# Editing a minibinder against Rpo8

The target is DNA-directed RNA polymerase subunit Rpo8 from Thermoprotei.

Target sequence: MSALDQSMGSPVGSEKTLYSRTSGYLEVRGKVTEVAKSLIPNVTIYSIDCGDIKIKFDVQSKLVRLNSGDEVVVTISKNMPNYERGVDFVAWGYVISLKQGESLFKMVISLWGYIVIVEATKQEFLYGFNFMDKVYFKISSKPNTSAGT

Starting binder: GIKVIVMPGLFLSEDFAKEVAERLKEKVKKVESKEELKKVVKEVVKEVLKKFKIDKKIPIRFVVAIKSDKFNLAFSFIQPAGKLEPERVFDAN

Predicted structure:
């Protein structure tokens, strides 16, 4: 019996990579594509590619430690999401920009001076978020990345 | 009405944020253009940084968001050692 095959198995990504199902809630799976140092000391800038959604944010380096290639789940919600202490990063702030172009929809969130930029190819991903809404930003990562890379 | 949210980052207090917000709520009432708003926000920030004796060498980052009948704008401020710039402007609409 190979418990590891079943536990390492398949199905998680398809449901979590997709979309906002309700107004003011977005959950998406993505991959870290860039890790860079900020001009602000002890701040790291991350870029996450989630397909139709791209996320760029900065954060204190000691609060989030991700490497390029890491898989993550990003949650942005007007309500406090479930989270695991010591594992997930969760912060809250306000929506400070919402812009609609022809093929690109952009939301910017401030987490008390730190910035999250969300770019989406479809308006539905940003449905229910408005200027000056209070929102939570959560990042969950898979534990096996800390062991192997 | 006018809603002002100031989100202080590194090295800035909640009292700093409240002072900026209170001053802006009054001064924004008289502002007619985005260019004038930018100048007023910049002036208020400089005055409050001076009042709180913030060391010009300390890197700081914070956000000011303003919602009114005329404006939906946010400003992100970064102060590298000795400078308040670069200033960034975010349009909400």
């Amino acid at each position: 019996m190979s418990a590891l095959d079943q536990s390492m198995g398949s199905p998680v990504g398809s449901e979590k990579t997709l979309y906002s199902r309700t107004s003011g809630y977005l959950e998406v799976r993505g991959k870290v594509t860039e890790v860079a140092k900020s001009l602000i000391p002890n701040v790291t800038i991350y870029s996450i590619d989630c397909g139709d959604i791209k996320i760029k944010f900065d954060v204190q380096s000691k609060l989030v430690r991700l490497n390029s290639g890491d898989e993550v789940v990003v949650t942005i919600s007007k309500n406090m999401p479930n989270y695991e202490r010591g594992v997930d990063f969760v912060a809250w702030g306000y929506v400070i920009s919402l812009k609609q172009g022809e093929s690109l929809f952009k939301m910017v969130i401030s987490l008390w001076g730190y910035i999250v930029i969300v770019e989406a190819t479809k308006q539905e991903f940003l449905y229910g978020f408005n200027f000056m809404d209070k929102v939570y930003f959560k990042i969950s990562s898979k534990p096996n990345t800390s062991a192997g890379t | 009405g006018i809603k002002v949210i100031v989100m202080p980052g590194l090295f800035l207090s909640e009292d700093f944020a409240k002072e900026v917000a209170e001053r802006l709520k009054e001064k924004v009432k008289k502002v007619e253009s985005k260019e004038e708003l930018k100048k007023v926000v910049k002036e208020v920030v400089k005055e409050v940084l001076k009042k709180f004796k913030i060391d010009k060498k300390i890197p700081i980052r914070f956000v000011v968001a303003i919602k009114s009948d005329k404006f939906n704008l946010a400003f992100s401020f970064i102060q590298p050692a000795g400078k308040l710039e670069p200033e960034r402007v975010f349009d909400a609409n």

All structures and binding effects described here are predicted by computation, and none is measured.

## Trial 1: A65->T

Problem: Each trial edits the parent, the leading binder at that point. Binder A65, in strand 2, grazes target I96, F131 and M132. What does A65->T do?

Solution: The edit is predicted to diminish binding, and the parent stays. The variant cannot be placed reliably on the target. Threonine's branched, polar side chain may fit poorly beside these hydrophobic residues.

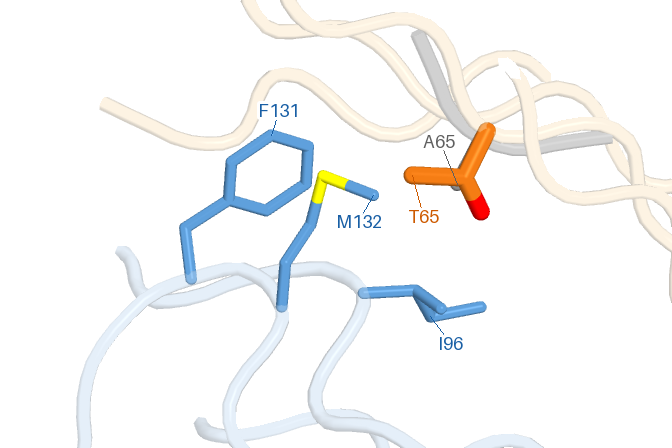
A65->T near target I96, F131 and M132, with the old side chain gray, the new one orange and target residues blue. Dashes in these pictures mark polar contacts in a single prediction; only those that persist from model to model count as bonds in the text.

## Trial 2: A65->E

Problem: How does A65->E fare beside the same target residues, I96, F131 and M132?

Solution: Predicted affinity falls sharply, so alanine remains. Again no dependable binding arrangement emerges. Like threonine, glutamate probably crowds the site, and burying its charge would add a further cost.

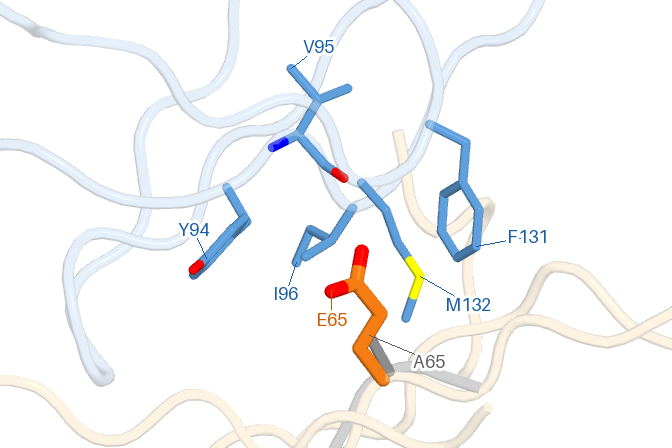
A65->E, overlaid on the earlier design's pose, with target Y94, I96, F131 and M132.

## Trial 3: M7->F

Problem: Binder M7, in strand 1, rests against target Y94, S110 and W112. What follows from M7->F?

Solution: The edit is computed to be unfavorable and is dropped. F7 keeps those partners and reaches target I96, but binder V63 loses target S110. A rigid ring may disturb neighbors that flexible methionine accommodates.

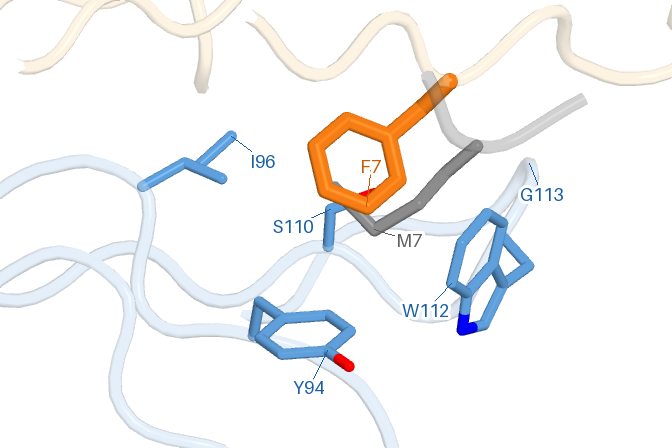
M7->F with target Y94, I96, S110, W112 and G113.

## Trial 4: K3->F and R61->T

Problem: Binder K3, in strand 1, touches target M132. Binder R61, in strand 2, contacts target I40 and G113, hydrogen-bonds to the G113 backbone and forms a salt bridge with target D58. What do K3->F and R61->T do together?

Solution: The pair is expected to reduce affinity and is discarded. F3 still meets M132, and T61 retains I40 and the hydrogen bond. Binder A65 settles against target M132, and binder P80 against target L39. The salt bridge disappears, a plausible cause, though neither edit is tested alone.

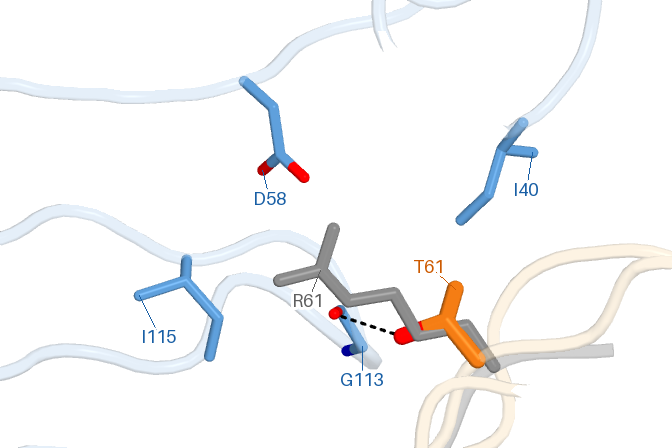
R61->T with target I40, D58, G113 and I115.

## Trial 5: K3->L and K67->I

Problem: Binder K3 touches target M132, while K67, in strand 2, lies against target F131 and M132. How do K3->L and K67->I fare?

Solution: Predicted affinity falls, and both lysines stay. The variant's placement is too uncertain to read contacts from. Lysine may suit these spots by offering a long carbon chain while keeping its charged tip in water.

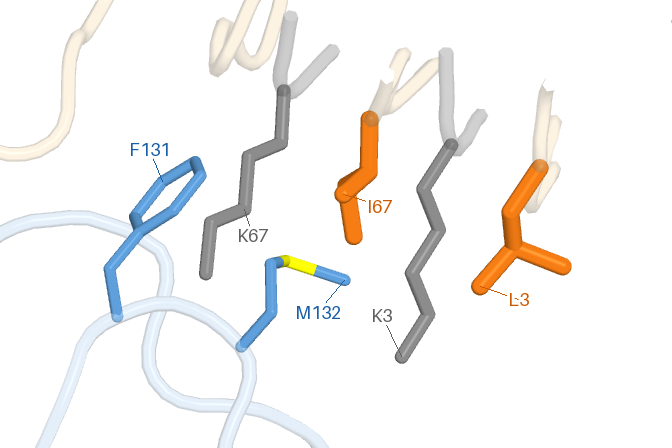
K67->I and K3->L with target F131 and M132.

## Trial 6: L10->E and N72->K

Problem: Binder loop residue L10 brushes target Q60 and Y114, and N72, in strand 3, touches target F131. What is the effect of L10->E and N72->K?

Solution: Together they are predicted to boost binding, and both enter the parent. E10 hydrogen-bonds to Q60 and K72 keeps F131, although binder R61 loses target I40. Glutamate plausibly suits its polar neighbors better than leucine, but either edit could contribute.

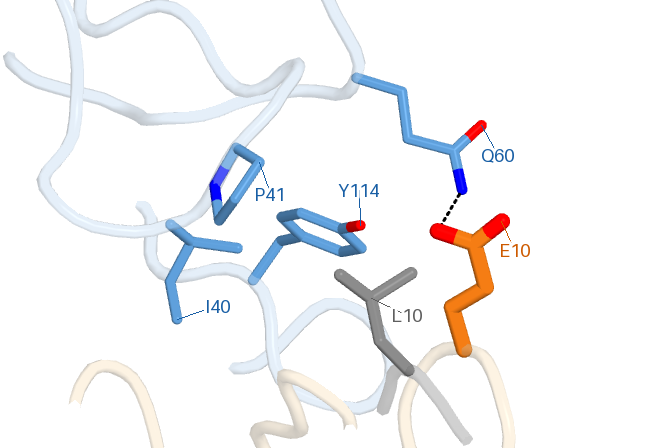
L10->E with target I40, P41, Q60 and Y114.

## Trial 7: F90->Q

Problem: Binder F90, in strand 4, sits against target I96, S97 and V108. What happens with F90->Q?

Solution: This edit is computed to be unfavorable, so F90 stays. Q90 trades those partners for target K99. Binder D91 loses its backbone hydrogen bond to target S97, and binder I78 loses target I40. The hydrophobic ring probably anchors the strand in a way glutamine cannot.

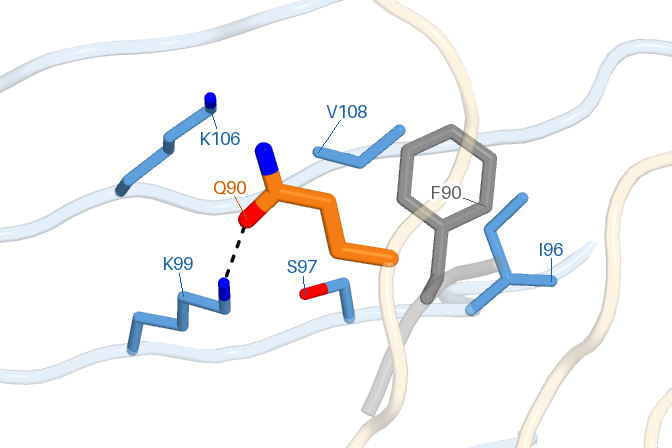
F90->Q with target I96, S97, K99, K106 and V108.

## Trial 8: I5->A and F90->H

Problem: Binder I5, in strand 1, contacts target Y94 and M132, while F90 covers target I96, S97 and V108. What do I5->A and F90->H do?

Solution: They are expected to reduce affinity greatly, and neither is kept. The model finds no trustworthy placement. Alanine is smaller and histidine more polar, so each may weaken hydrophobic contact, in unknown shares.

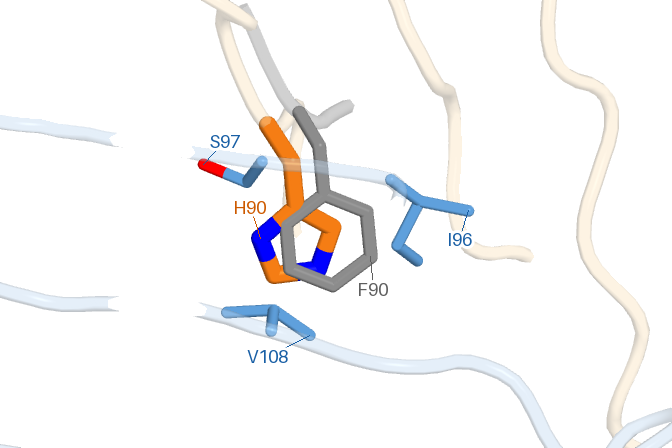
F90->H with target I96, S97 and V108.

## Trial 9: V6->I and K72->A

Problem: Binder V6, in strand 1, skims target W112, and K72 leans on target F131. How do V6->I and K72->A compare with the parent?

Solution: The combination is predicted to diminish binding and is set aside. I6 still skims W112, and A72 still meets F131. With the same partners present, the contacts do not explain the decline.

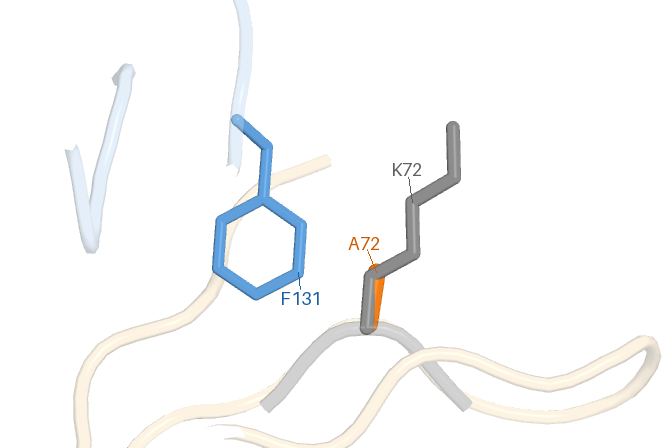
K72->A with target F131.

## Trial 10: K67->R and L73->M

Problem: Binder K67 contacts target F131 and M132, and L73, in strand 3, lightly touches F131. What comes of K67->R and L73->M?

Solution: Predicted affinity rises, and both edits carry forward. Each new residue keeps its predecessor's partners, so the contacts offer no clear reason. Arginine's flat tip can lie well against an aromatic ring, but its contribution cannot be separated from methionine's.

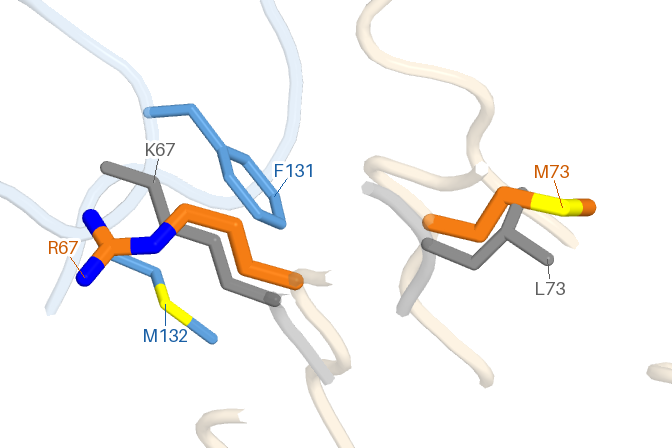
K67->R and L73->M with target F131 and M132.

## Trial 11: A65->P and M73->L

Problem: Binder A65 grazes target I96, F131 and M132, and M73 brushes F131. What do A65->P and the reversal M73->L do?

Solution: The pair is computed to be strongly unfavorable, leaving the parent unchanged. P65 presses more closely on alanine's partners, while L73 stays marginal. Binder M7 gains target G93 and binder R61 regains target I40, but binder R67 loses F131. Proline lacks a backbone NH and may distort the strand, though the reversal could also matter.

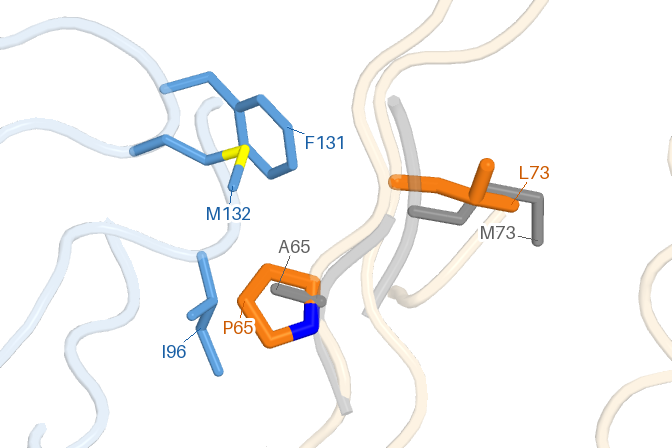
A65->P and M73->L with target I96, F131 and M132.

## Trial 12: I66->G

Problem: Binder I66, in strand 2, makes only glancing contact with target F131 and M132. What does I66->G do?

Solution: Predicted affinity falls steeply, and I66 is retained. No reliable bound arrangement appears. Isoleucine favors strands whereas glycine loosens them, so this residue may matter chiefly by supporting the binder's fold.

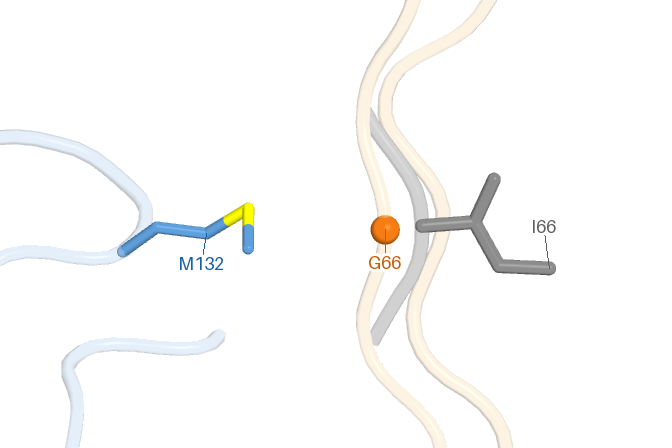
I66->G with target M132.

## Trial 13: I5->K and R67->K

Problem: Binder I5 touches target Y94 and M132, and R67 touches target F131 and M132. How do I5->K and R67->K fare?

Solution: These edits are predicted to diminish binding greatly and are dropped. K67 keeps both partners, but K5 retains only Y94. As with I5->A, losing a bulky hydrophobic side chain is a likely cost, although neither trial isolates position 5.

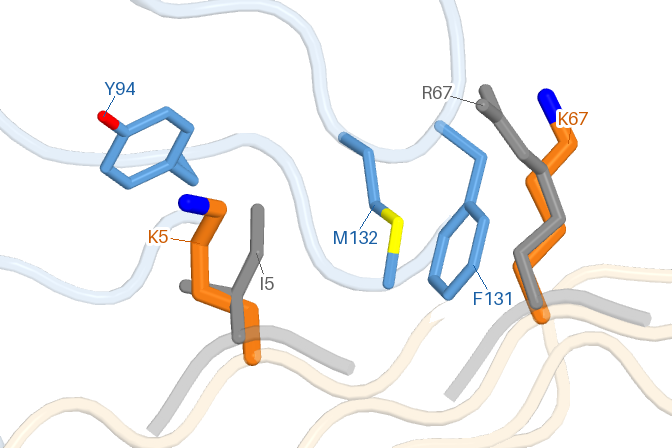
R67->K and I5->K with target Y94, F131 and M132.

## Trial 14: G9->Q and I60->F

Problem: Binder loop residue G9 grazes target W112, while I60, in strand 2, has no consistent target partner. What follows from G9->Q and I60->F?

Solution: The pair is expected to enhance affinity and joins the parent. Q9 lies against target G113 and Y114 and hydrogen-bonds to the G113 backbone, while F60 brushes target I40. Binder M7 gains a backbone-to-backbone hydrogen bond with G113, binder P59 meets target P41, and binder R61 exchanges Y114 for I40. The added hydrogen bonds may secure this edge, but the credit belongs to the pair.

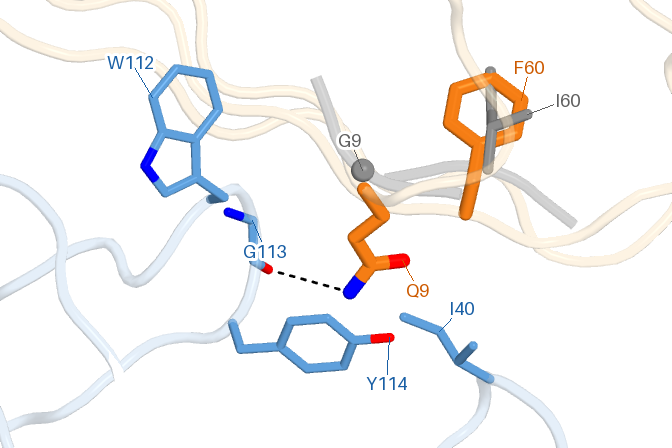
G9->Q and I60->F with target I40, W112, G113 and Y114.

## Trial 15: E10->D and R88->Y

Problem: In this parent, binder E10 hydrogen-bonds to target Q60 and Y114, and R88, in strand 4, skims target I117. What do E10->D and R88->Y do?

Solution: The result is computed to be unfavorable, so neither is adopted. Both new residues lack lasting target contact. Aspartate keeps the charge but is probably too short for the hydrogen bonds, and Y88 may add to the loss.

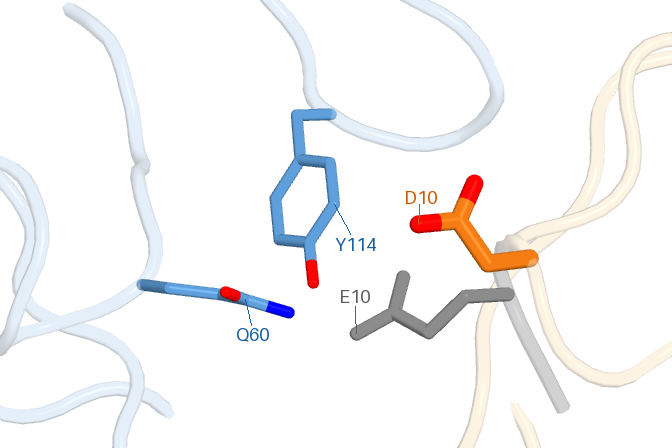
E10->D with target Q60 and Y114.

## Trial 16: P80->I

Problem: Binder P80, in strand 3, makes no persistent contact with the target. What is the effect of P80->I?

Solution: The edit is predicted to boost binding and is kept. I80 nestles against target L39 and I40. It probably covers this hydrophobic loop better, and isoleucine also suits a strand better than proline.

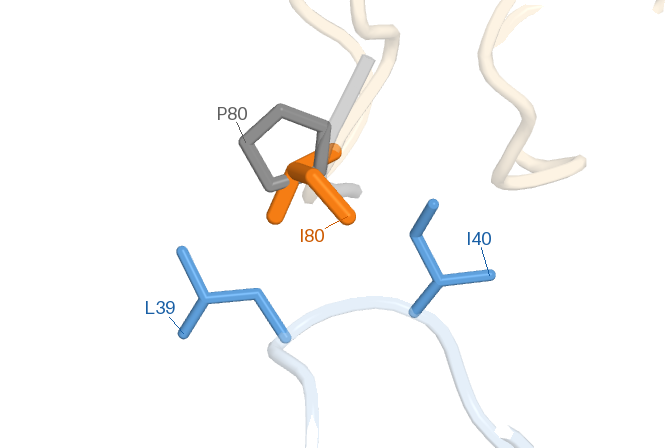
P80->I with target L39 and I40.

## The resulting design

The best design carries G9->Q, L10->E, I60->F, K67->R, N72->K, L73->M and P80->I. Its modelled interface is confident, and its predicted binding is far better than the starting binder's.

Final binder: GIKVIVMPQEFLSEDFAKEVAERLKEKVKKVESKEELKKVVKEVVKEVLKKFKIDKKIPFRFVVAIRSDKFKMAFSFIQIAGKLEPERVFDAN

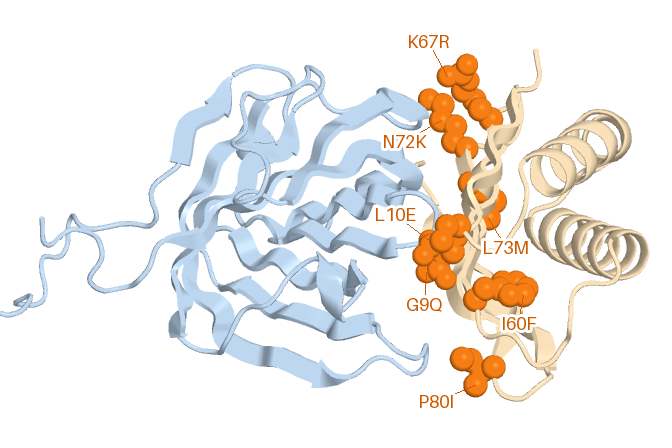
The final complex, with the target pale blue, the binder pale orange and side chains that differ from the start as orange spheres.

## What this target wants

The predictions favor hydrophobic binder side chains over the target's strands: I5 at target Y94 and M132, flexible M7 at target Y94, S110 and W112, and V63, A74 and F90 around target I96. Binder I78 and I80 extend this cover to the target's L39 and I40 loop.

Elsewhere they favor long polar side chains. Binder Q9 bonds to the target G113 backbone, E10 reaches target Q60 and Y114, and R61 pairs with target D58, while R67 and K72 lie against target F131. These preferences rest on paired edits and are less certain. Backbone hydrogen bonds from binder M7 to target G113 and binder D91 to target S97 complete the fit.

The predictions argue against enlarging binder A65, placing phenylalanine at 7, glycine at 66 or a polar residue at 90. More tentatively, they disfavor shrinking or charging binder position 5 and shortening positions 10 and 61.